# Nanobody design review: a Cenarchaeum SWIM zinc finger protein

Target, a SWIM zinc finger family protein from unclassified Cenarchaeum (possibly one domain of it): MNSREERGQAIAQRKNQIHRIDNTNYQANSQSSNKQYDIISIEYGWTCSCPDHRFRHVCCKHIHAVEISRKMREAVQKTVTIR

Starting nanobody, numbered sequentially: EVQLLESGGGLVQPGGSLRLSCAASGRTSGILWMAWFRQAPGKERELVSEITSRNPPDYADSVKGRFTISRDNSKNTLYLQMNSLKPEDTAVYYCNALIRGRGLGYEYWGQGTLVTVSS

Every structure and outcome here is computed, and none comes from measurement.

## CDR2 and the target's helical patch

The first candidate is E50Y+L104V. The binder's Glu50 forms a salt bridge with target Arg54, and Leu104 in CDR3 rests against target Ser41 and Ile42. Here's what the pair does: it greatly raises predicted affinity, and becomes the parent sequence. Tyr50 hydrogen-bonds to the backbone of target Ser49 and lies against that residue, Arg54 and Phe55, while Val104 keeps the leucine's partners. The ring's broader coverage probably outweighs the lost salt bridge, though neither mutation is tested alone.

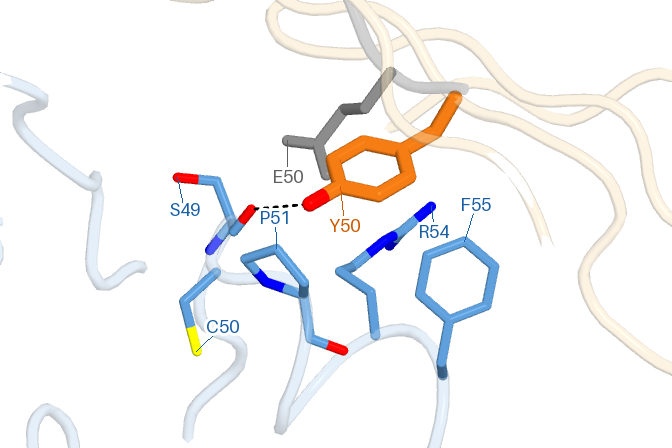
E50Y, with the old side chain gray, the new one orange, and target Ser49, Arg54 and Phe55 blue. Throughout, dashed lines are the polar contacts of just the one model drawn; the discussion ignores those that don't recur across predictions.

Next is L32I+Y50K+T52K. Leu32 touches target Ile40, Tyr50 covers the helical patch, and Thr52 grazes target Ser49. Under these mutations, predicted binding is far worse, and no reliable pose emerges. The lysines would put positive charge near target Arg54, a plausible cost on top of losing the ring.

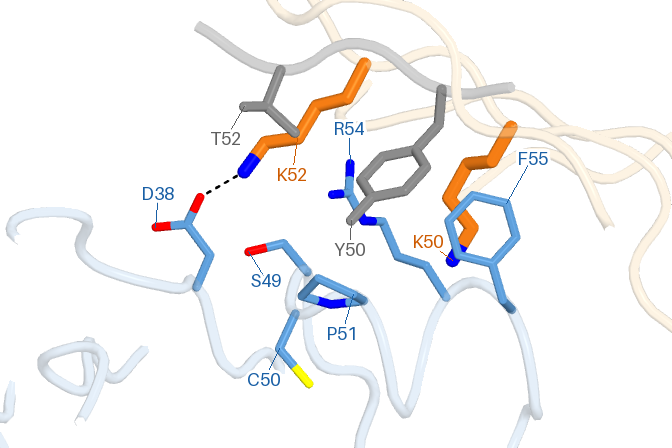
Y50K and T52K near target Ser49, Arg54 and Phe55.

R54N+N55L+G105L alters CDR2 and CDR3. The binder's Arg54 bonds to target Gln36 and Asp38, Asn55 contacts target Lys35 and the Gln36 backbone, and Gly105 makes a backbone-to-backbone hydrogen bond with target Ser41. This variant is predicted to associate far less readily than the parent sequence, with no dependable placement. A side chain at 105 may obstruct the close backbone approach.

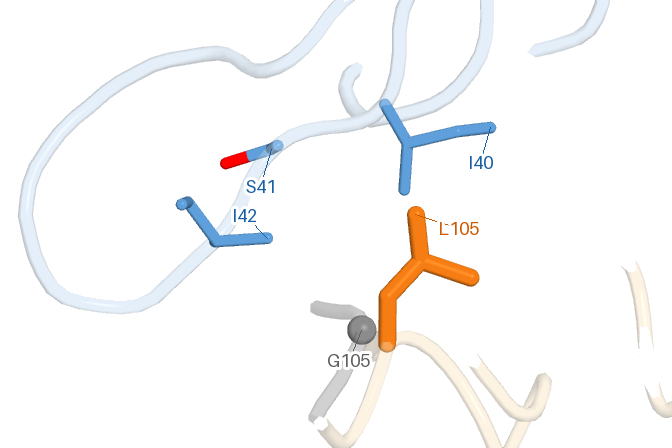
G105L laid onto the parent's pose, beside target Ile40, Ser41 and Ile42.

## CDR1 and the target's Lys35 loop

In W33D+P56W, the outgoing Trp33 lies across target Ile40, Thr47, Cys48, Ser49 and Arg54, while Pro56 only brushes target Lys35. Together the mutations raise predicted affinity and are carried forward. Asp33 forms a salt bridge with target Arg54, despite sitting near the like-charged target Asp38. Trp56 meets target Lys35 and Gln36, which Asn55 releases. Restoring a charge partner for the arginine and covering the lysine may both help.

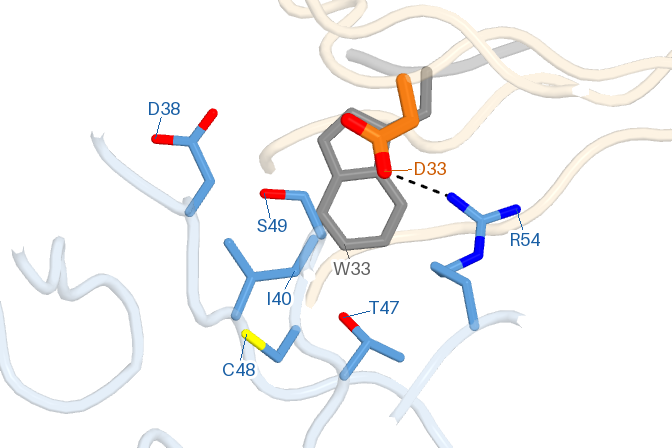
W33D among target Asp38, Ile40, Ser49 and Arg54.

L32M+D58W replaces Leu32, which touches target Ile40, and Asp58, now against target Pro51 and Phe55. Modelled binding is far worse. Met32 reaches target Asp38 as well as Ile40, and Trp58 keeps the aspartate's neighbours. Elsewhere Tyr50 loses target Phe55 and Leu98 loses target Ile40, so the interface may be shifting unfavorably.

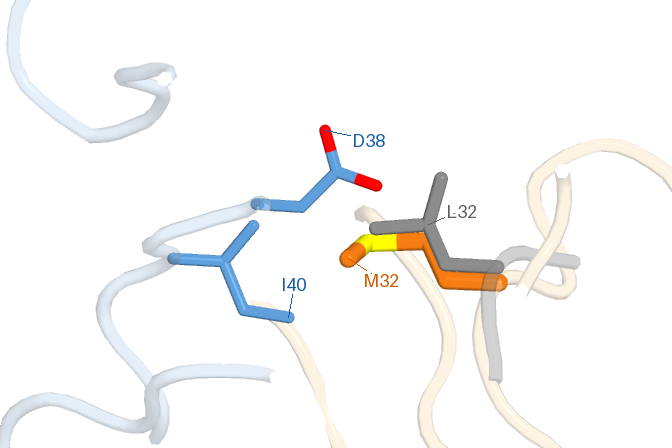
L32M beside target Asp38 and Ile40.

The next candidate is Y59G+R100M+G105I. Tyr59 skims target Phe55, Arg100 hydrogen-bonds to target Asn25, and Gly105 pairs with the backbone of target Ser41. It is expected to associate much less readily, and its position is uncertain. Methionine cannot replace the arginine's hydrogen bond, and a branched residue at 105 could crowd the target strand.

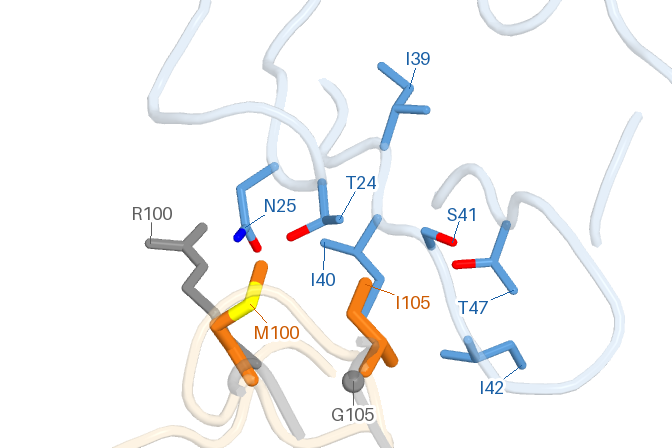
G105I and R100M laid onto the parent's pose, near target Asn25, Ile40 and Ser41.

D58W+Y59P+G101R changes Asp58, beside target Pro51 and Phe55, along with Tyr59 and Gly101, which hardly reach target Phe55 and Asn25 respectively. Here's the effect: predicted affinity rises, making this the parent sequence. Trp58 spans target Lys35 and Pro51, Pro59 stays marginal, and Arg101 finds no steady partner. Tyr50 gains target Pro51 and a hydrogen bond to the Cys50 backbone, and Arg100 regains a salt bridge with target Asp22. Since D58W also appears in a much poorer candidate, context matters; proline may shape the segment to suit the tryptophan.

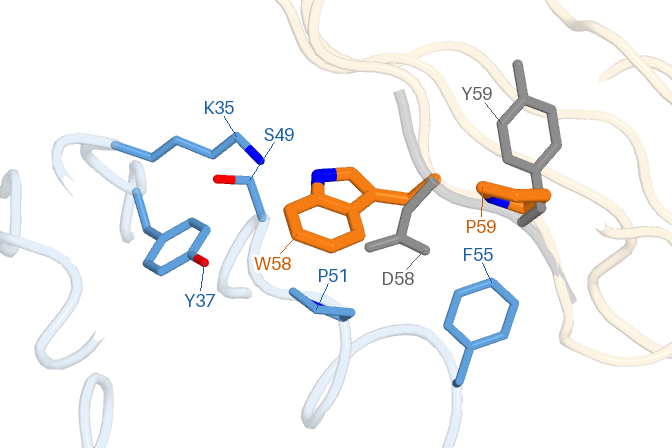
D58W and Y59P near target Lys35, Pro51 and Phe55.

## The CDR2 face and its neighbours

R54Y+W58F+V104Y replaces the binder's Arg54, bonded to target Gln36 and Asp38; Trp58, against target Lys35 and Pro51; and Val104, against target Ile42. Predicted binding is about the same, and the parent sequence stays. Tyr54 hydrogen-bonds to target Gln27 and Asp38, Phe58 keeps the tryptophan's partners and adds target Tyr37, and Tyr104 touches target Ser41 and Ile42. These sites appear to accept alternatives that preserve similar contacts.

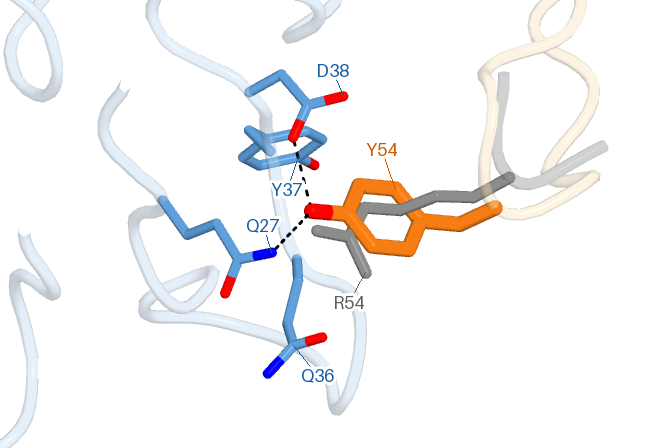
R54Y among target Gln27, Gln36, Tyr37 and Asp38.

Y50E+W58E exchanges the rings flanking target Pro51 for acids. Tyr50 also covers target Ser49, Arg54 and Phe55, and Trp58 reaches target Lys35. The variant is computed to associate far less readily and has no convincing pose. Although basic target residues are nearby, charge apparently cannot replace the aromatic surface.

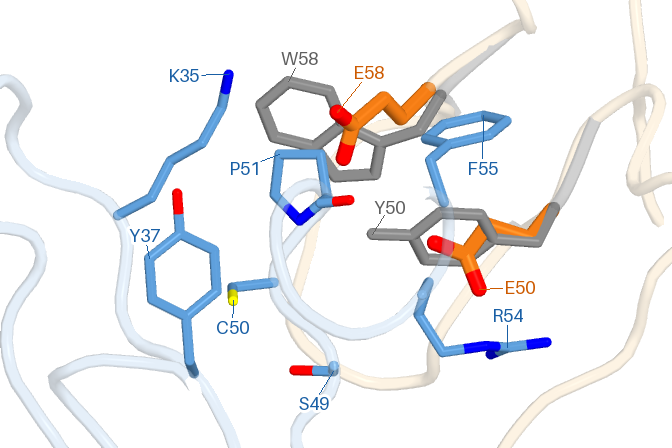
Y50E and W58E laid onto the parent's pose, near target Lys35, Pro51, Arg54 and Phe55.

Y50L+S53K+R54I removes Tyr50 from the helical patch, Ser53 from the fringe of target Asp38, and the binder's Arg54 from its bonds to target Gln36 and Asp38. Predicted affinity falls sharply, leaving no trustworthy pose. Leucine and isoleucine side chains cannot hydrogen-bond, which may explain part of the loss.

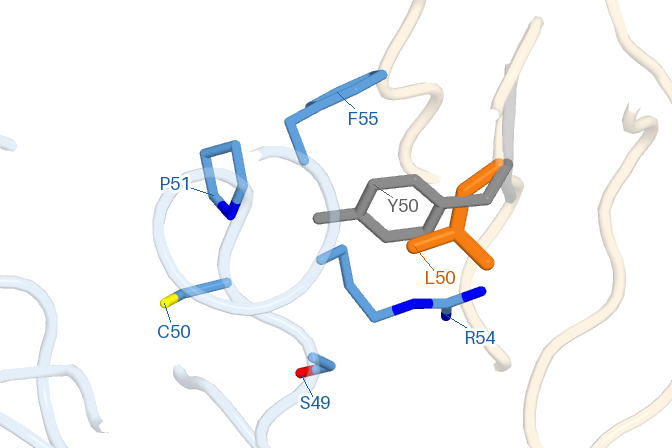
Y50L laid onto the parent's pose, by target Ser49, Pro51, Arg54 and Phe55.

D33N+G105P changes Asp33, the charge partner of target Arg54, and Gly105, the backbone partner of target Ser41. Under this pair, modelled binding is far worse and the pose is unresolved. Asparagine lacks the charge and proline lacks a backbone NH, so either could be responsible.

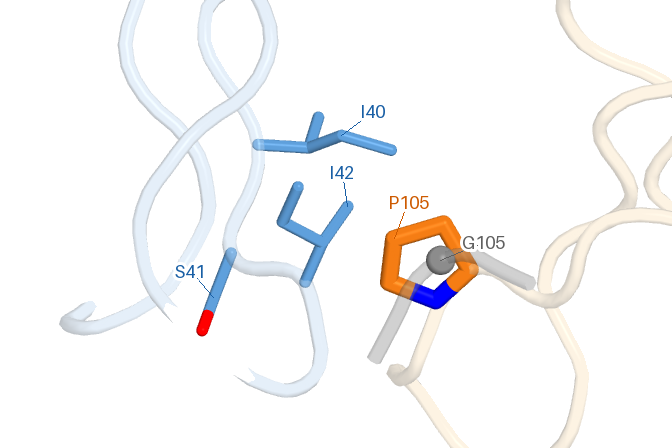
G105P laid onto the parent's pose, beside target Ile40, Ser41 and Ile42.

D33Q+W56Q places glutamines where Asp33 pairs with target Arg54 and Trp56 leans on target Lys35. This variant is predicted to associate less readily than the parent sequence. Gln33 hydrogen-bonds to the arginine and touches target Ser49, and Gln56 still meets the lysine, but Tyr50 loses target Pro51 and Leu98 loses target Ile40. A neutral bond and a smaller surface seem to be weaker substitutes.

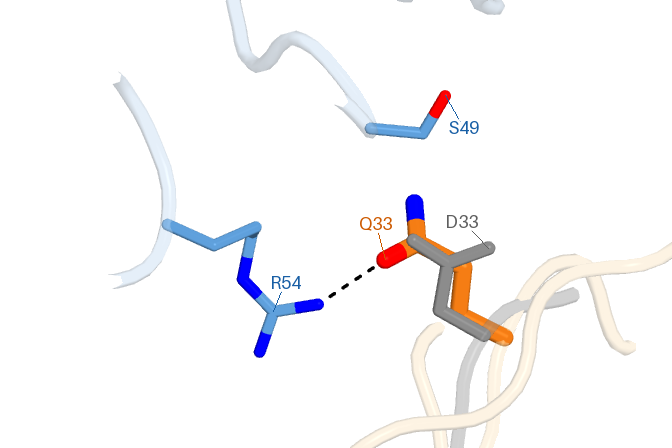
D33Q beside target Ser49 and Arg54.

In W58S+N96P+V104T, Trp58 starts against target Lys35 and Pro51, Asn96 at the edge of target Arg54, and Val104 against target Ile42. The mutations lower predicted affinity steeply, and no reliable pose is found. Serine gives up the ring, while proline may distort the base of CDR3.

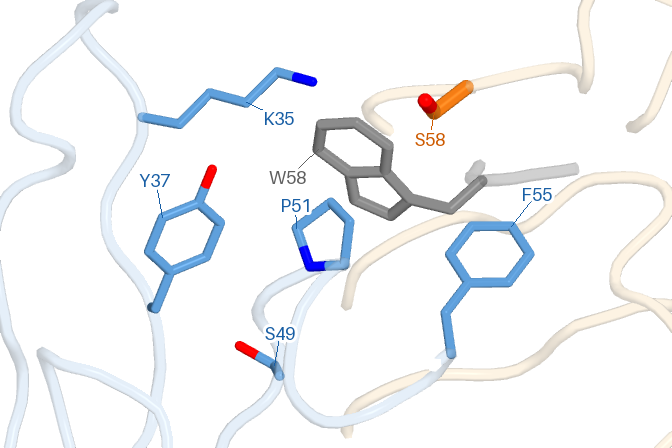
W58S near target Lys35, Tyr37 and Pro51.

## The CDR2 rim and the CDR3 strand contact

R54N+V104L shortens the binder's Arg54, bonded to target Gln36 and Asp38, and lengthens Val104, beside target Ile42. Predicted binding is essentially unaffected, so the parent sequence is retained. Asn54 makes a backbone hydrogen bond with target Lys35, and Leu104 touches target Ser41 and Ile42. Trp58 leaves the lysine as Trp56 gains target Ser30 and Ser33. The Asp38 salt bridge looks dispensable, and leucine's return suggests that Tyr50 drove the first candidate's gain.

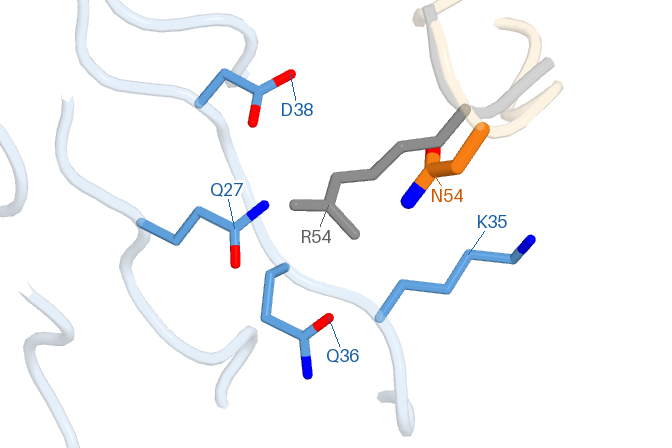
R54N near target Lys35, Gln36 and Asp38.

W56P+W58S removes both tryptophans from target Lys35, with Trp58 also covering target Pro51. The variant is expected to associate less readily. Pro56 and Ser58 make only glancing contact, and Tyr50 loses target Cys50 and Pro51. Asn55 returns to target Lys35 and Gln36, apparently without making up for the rings. Ser58 is compatible with a pose here, so it probably does not explain W58S+N96P+V104T alone.

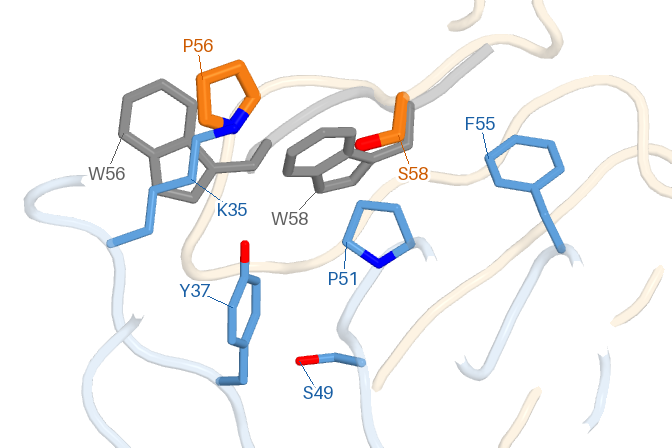
W58S and W56P near target Lys35, Pro51 and Phe55.

R54F+P59D+G105R changes the binder's Arg54 at target Gln36 and Asp38, Pro59 just within reach of target Phe55, and Gly105 at target Ser41. The result is much lower predicted affinity, with no settled pose. Position 54 has accepted a ring before, so suspicion falls more on crowding at 105 or on losing the proline.

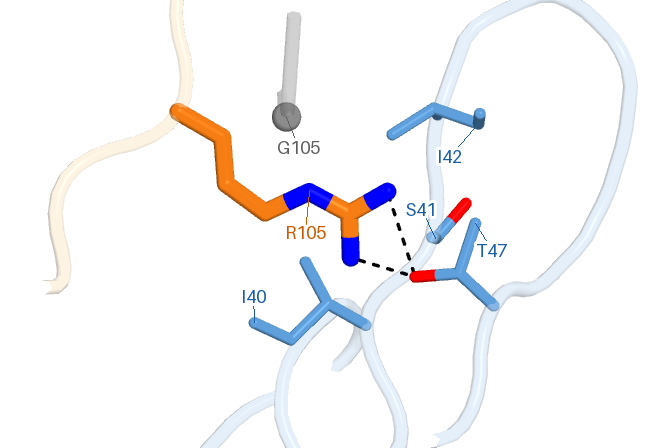
G105R beside target Ile40, Ser41, Ile42 and Thr47.

T52I+S53G alters Thr52 and Ser53, which make only faint contact with target Ser49 and Asp38 respectively. Under these mutations, computed binding is far worse and no pose is secure. The contacts do not explain this; the small polar residues may support the shape of CDR2.

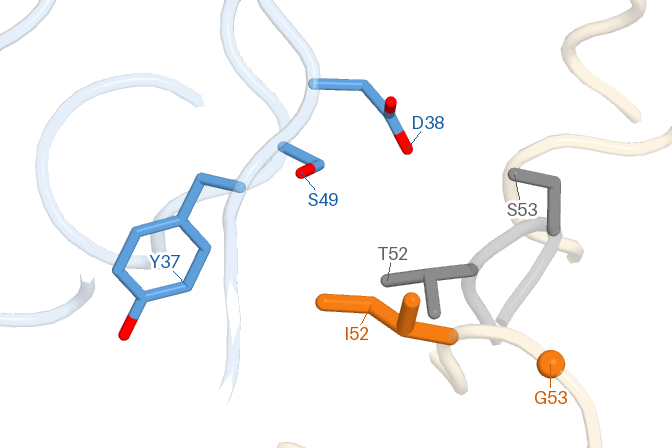
T52I and S53G near target Tyr37, Asp38 and Ser49.

W56E+G105F replaces Trp56, against target Lys35, and Gly105, bonded to the backbone of target Ser41. This variant is predicted to associate far less readily, again without a credible pose. Glutamate could in principle pair with the lysine, but it sacrifices the ring, and phenylalanine probably hinders the backbone pairing.

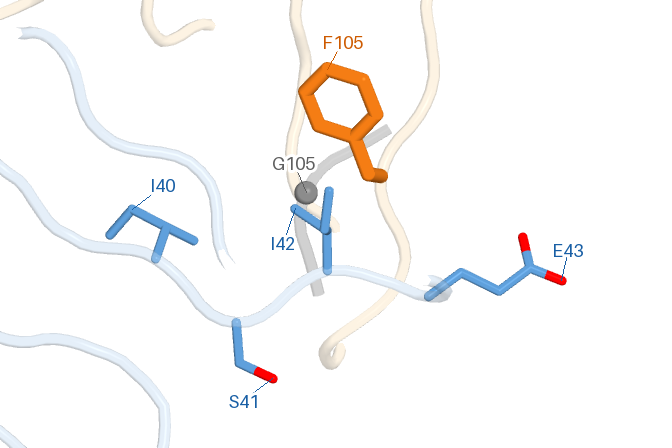
G105F beside target Ile40, Ser41, Ile42 and Glu43.

## What this target wants

The best design is the D58W+Y59P+G101R candidate, which carries W33D+E50Y+P56W+D58W+Y59P+G101R+L104V relative to the start. Its predicted binding is far better than the starting nanobody's, and its modelled interface is confident.

Final sequence: EVQLLESGGGLVQPGGSLRLSCAASGRTSGILDMAWFRQAPGKERELVSYITSRNWPWPADSVKGRFTISRDNSKNTLYLQMNSLKPEDTAVYYCNALIRRRGVGYEYWGQGTLVTVSS

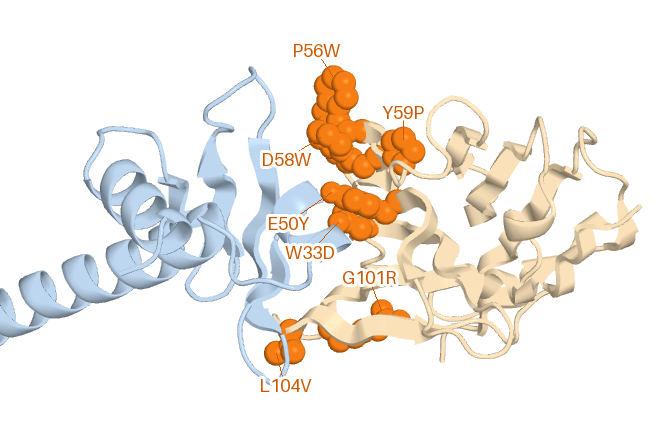
The final complex, with the target pale blue, the binder pale orange, and side chains that differ from the start as orange spheres.

At the target's helical patch, the predictions favor tyrosine at binder position 50, covering Pro51, Arg54 and Phe55 while bonding to the Ser49 and Cys50 backbone. Framework residues Leu47 and Ala60 add contact with target Phe55, and an acid at 33 supplies the charge partner for target Arg54. Around target Lys35 and Pro51, they favor aromatics at 56 and 58, with the tryptophan at 58 succeeding alongside Pro59 and Arg101.

In CDR3, they favor glycine at 105 for backbone pairing with target Ser41, Leu98 against target Ile40, and Arg100 reaching target Asp22, Thr24 and Asn25, with the Gly103 backbone also bonding to Thr24. There is more freedom at binder position 54, where arginine, tyrosine and asparagine appear in comparable designs, and at 104, where valine, leucine and tyrosine do.

The predictions argue against replacing Gly105 or Tyr50, neutralizing Asp33, trading the CDR2 rings for small or acidic residues, and disturbing Thr52 and Ser53. Every candidate combines mutations, so each of these preferences is an inference from changes made together.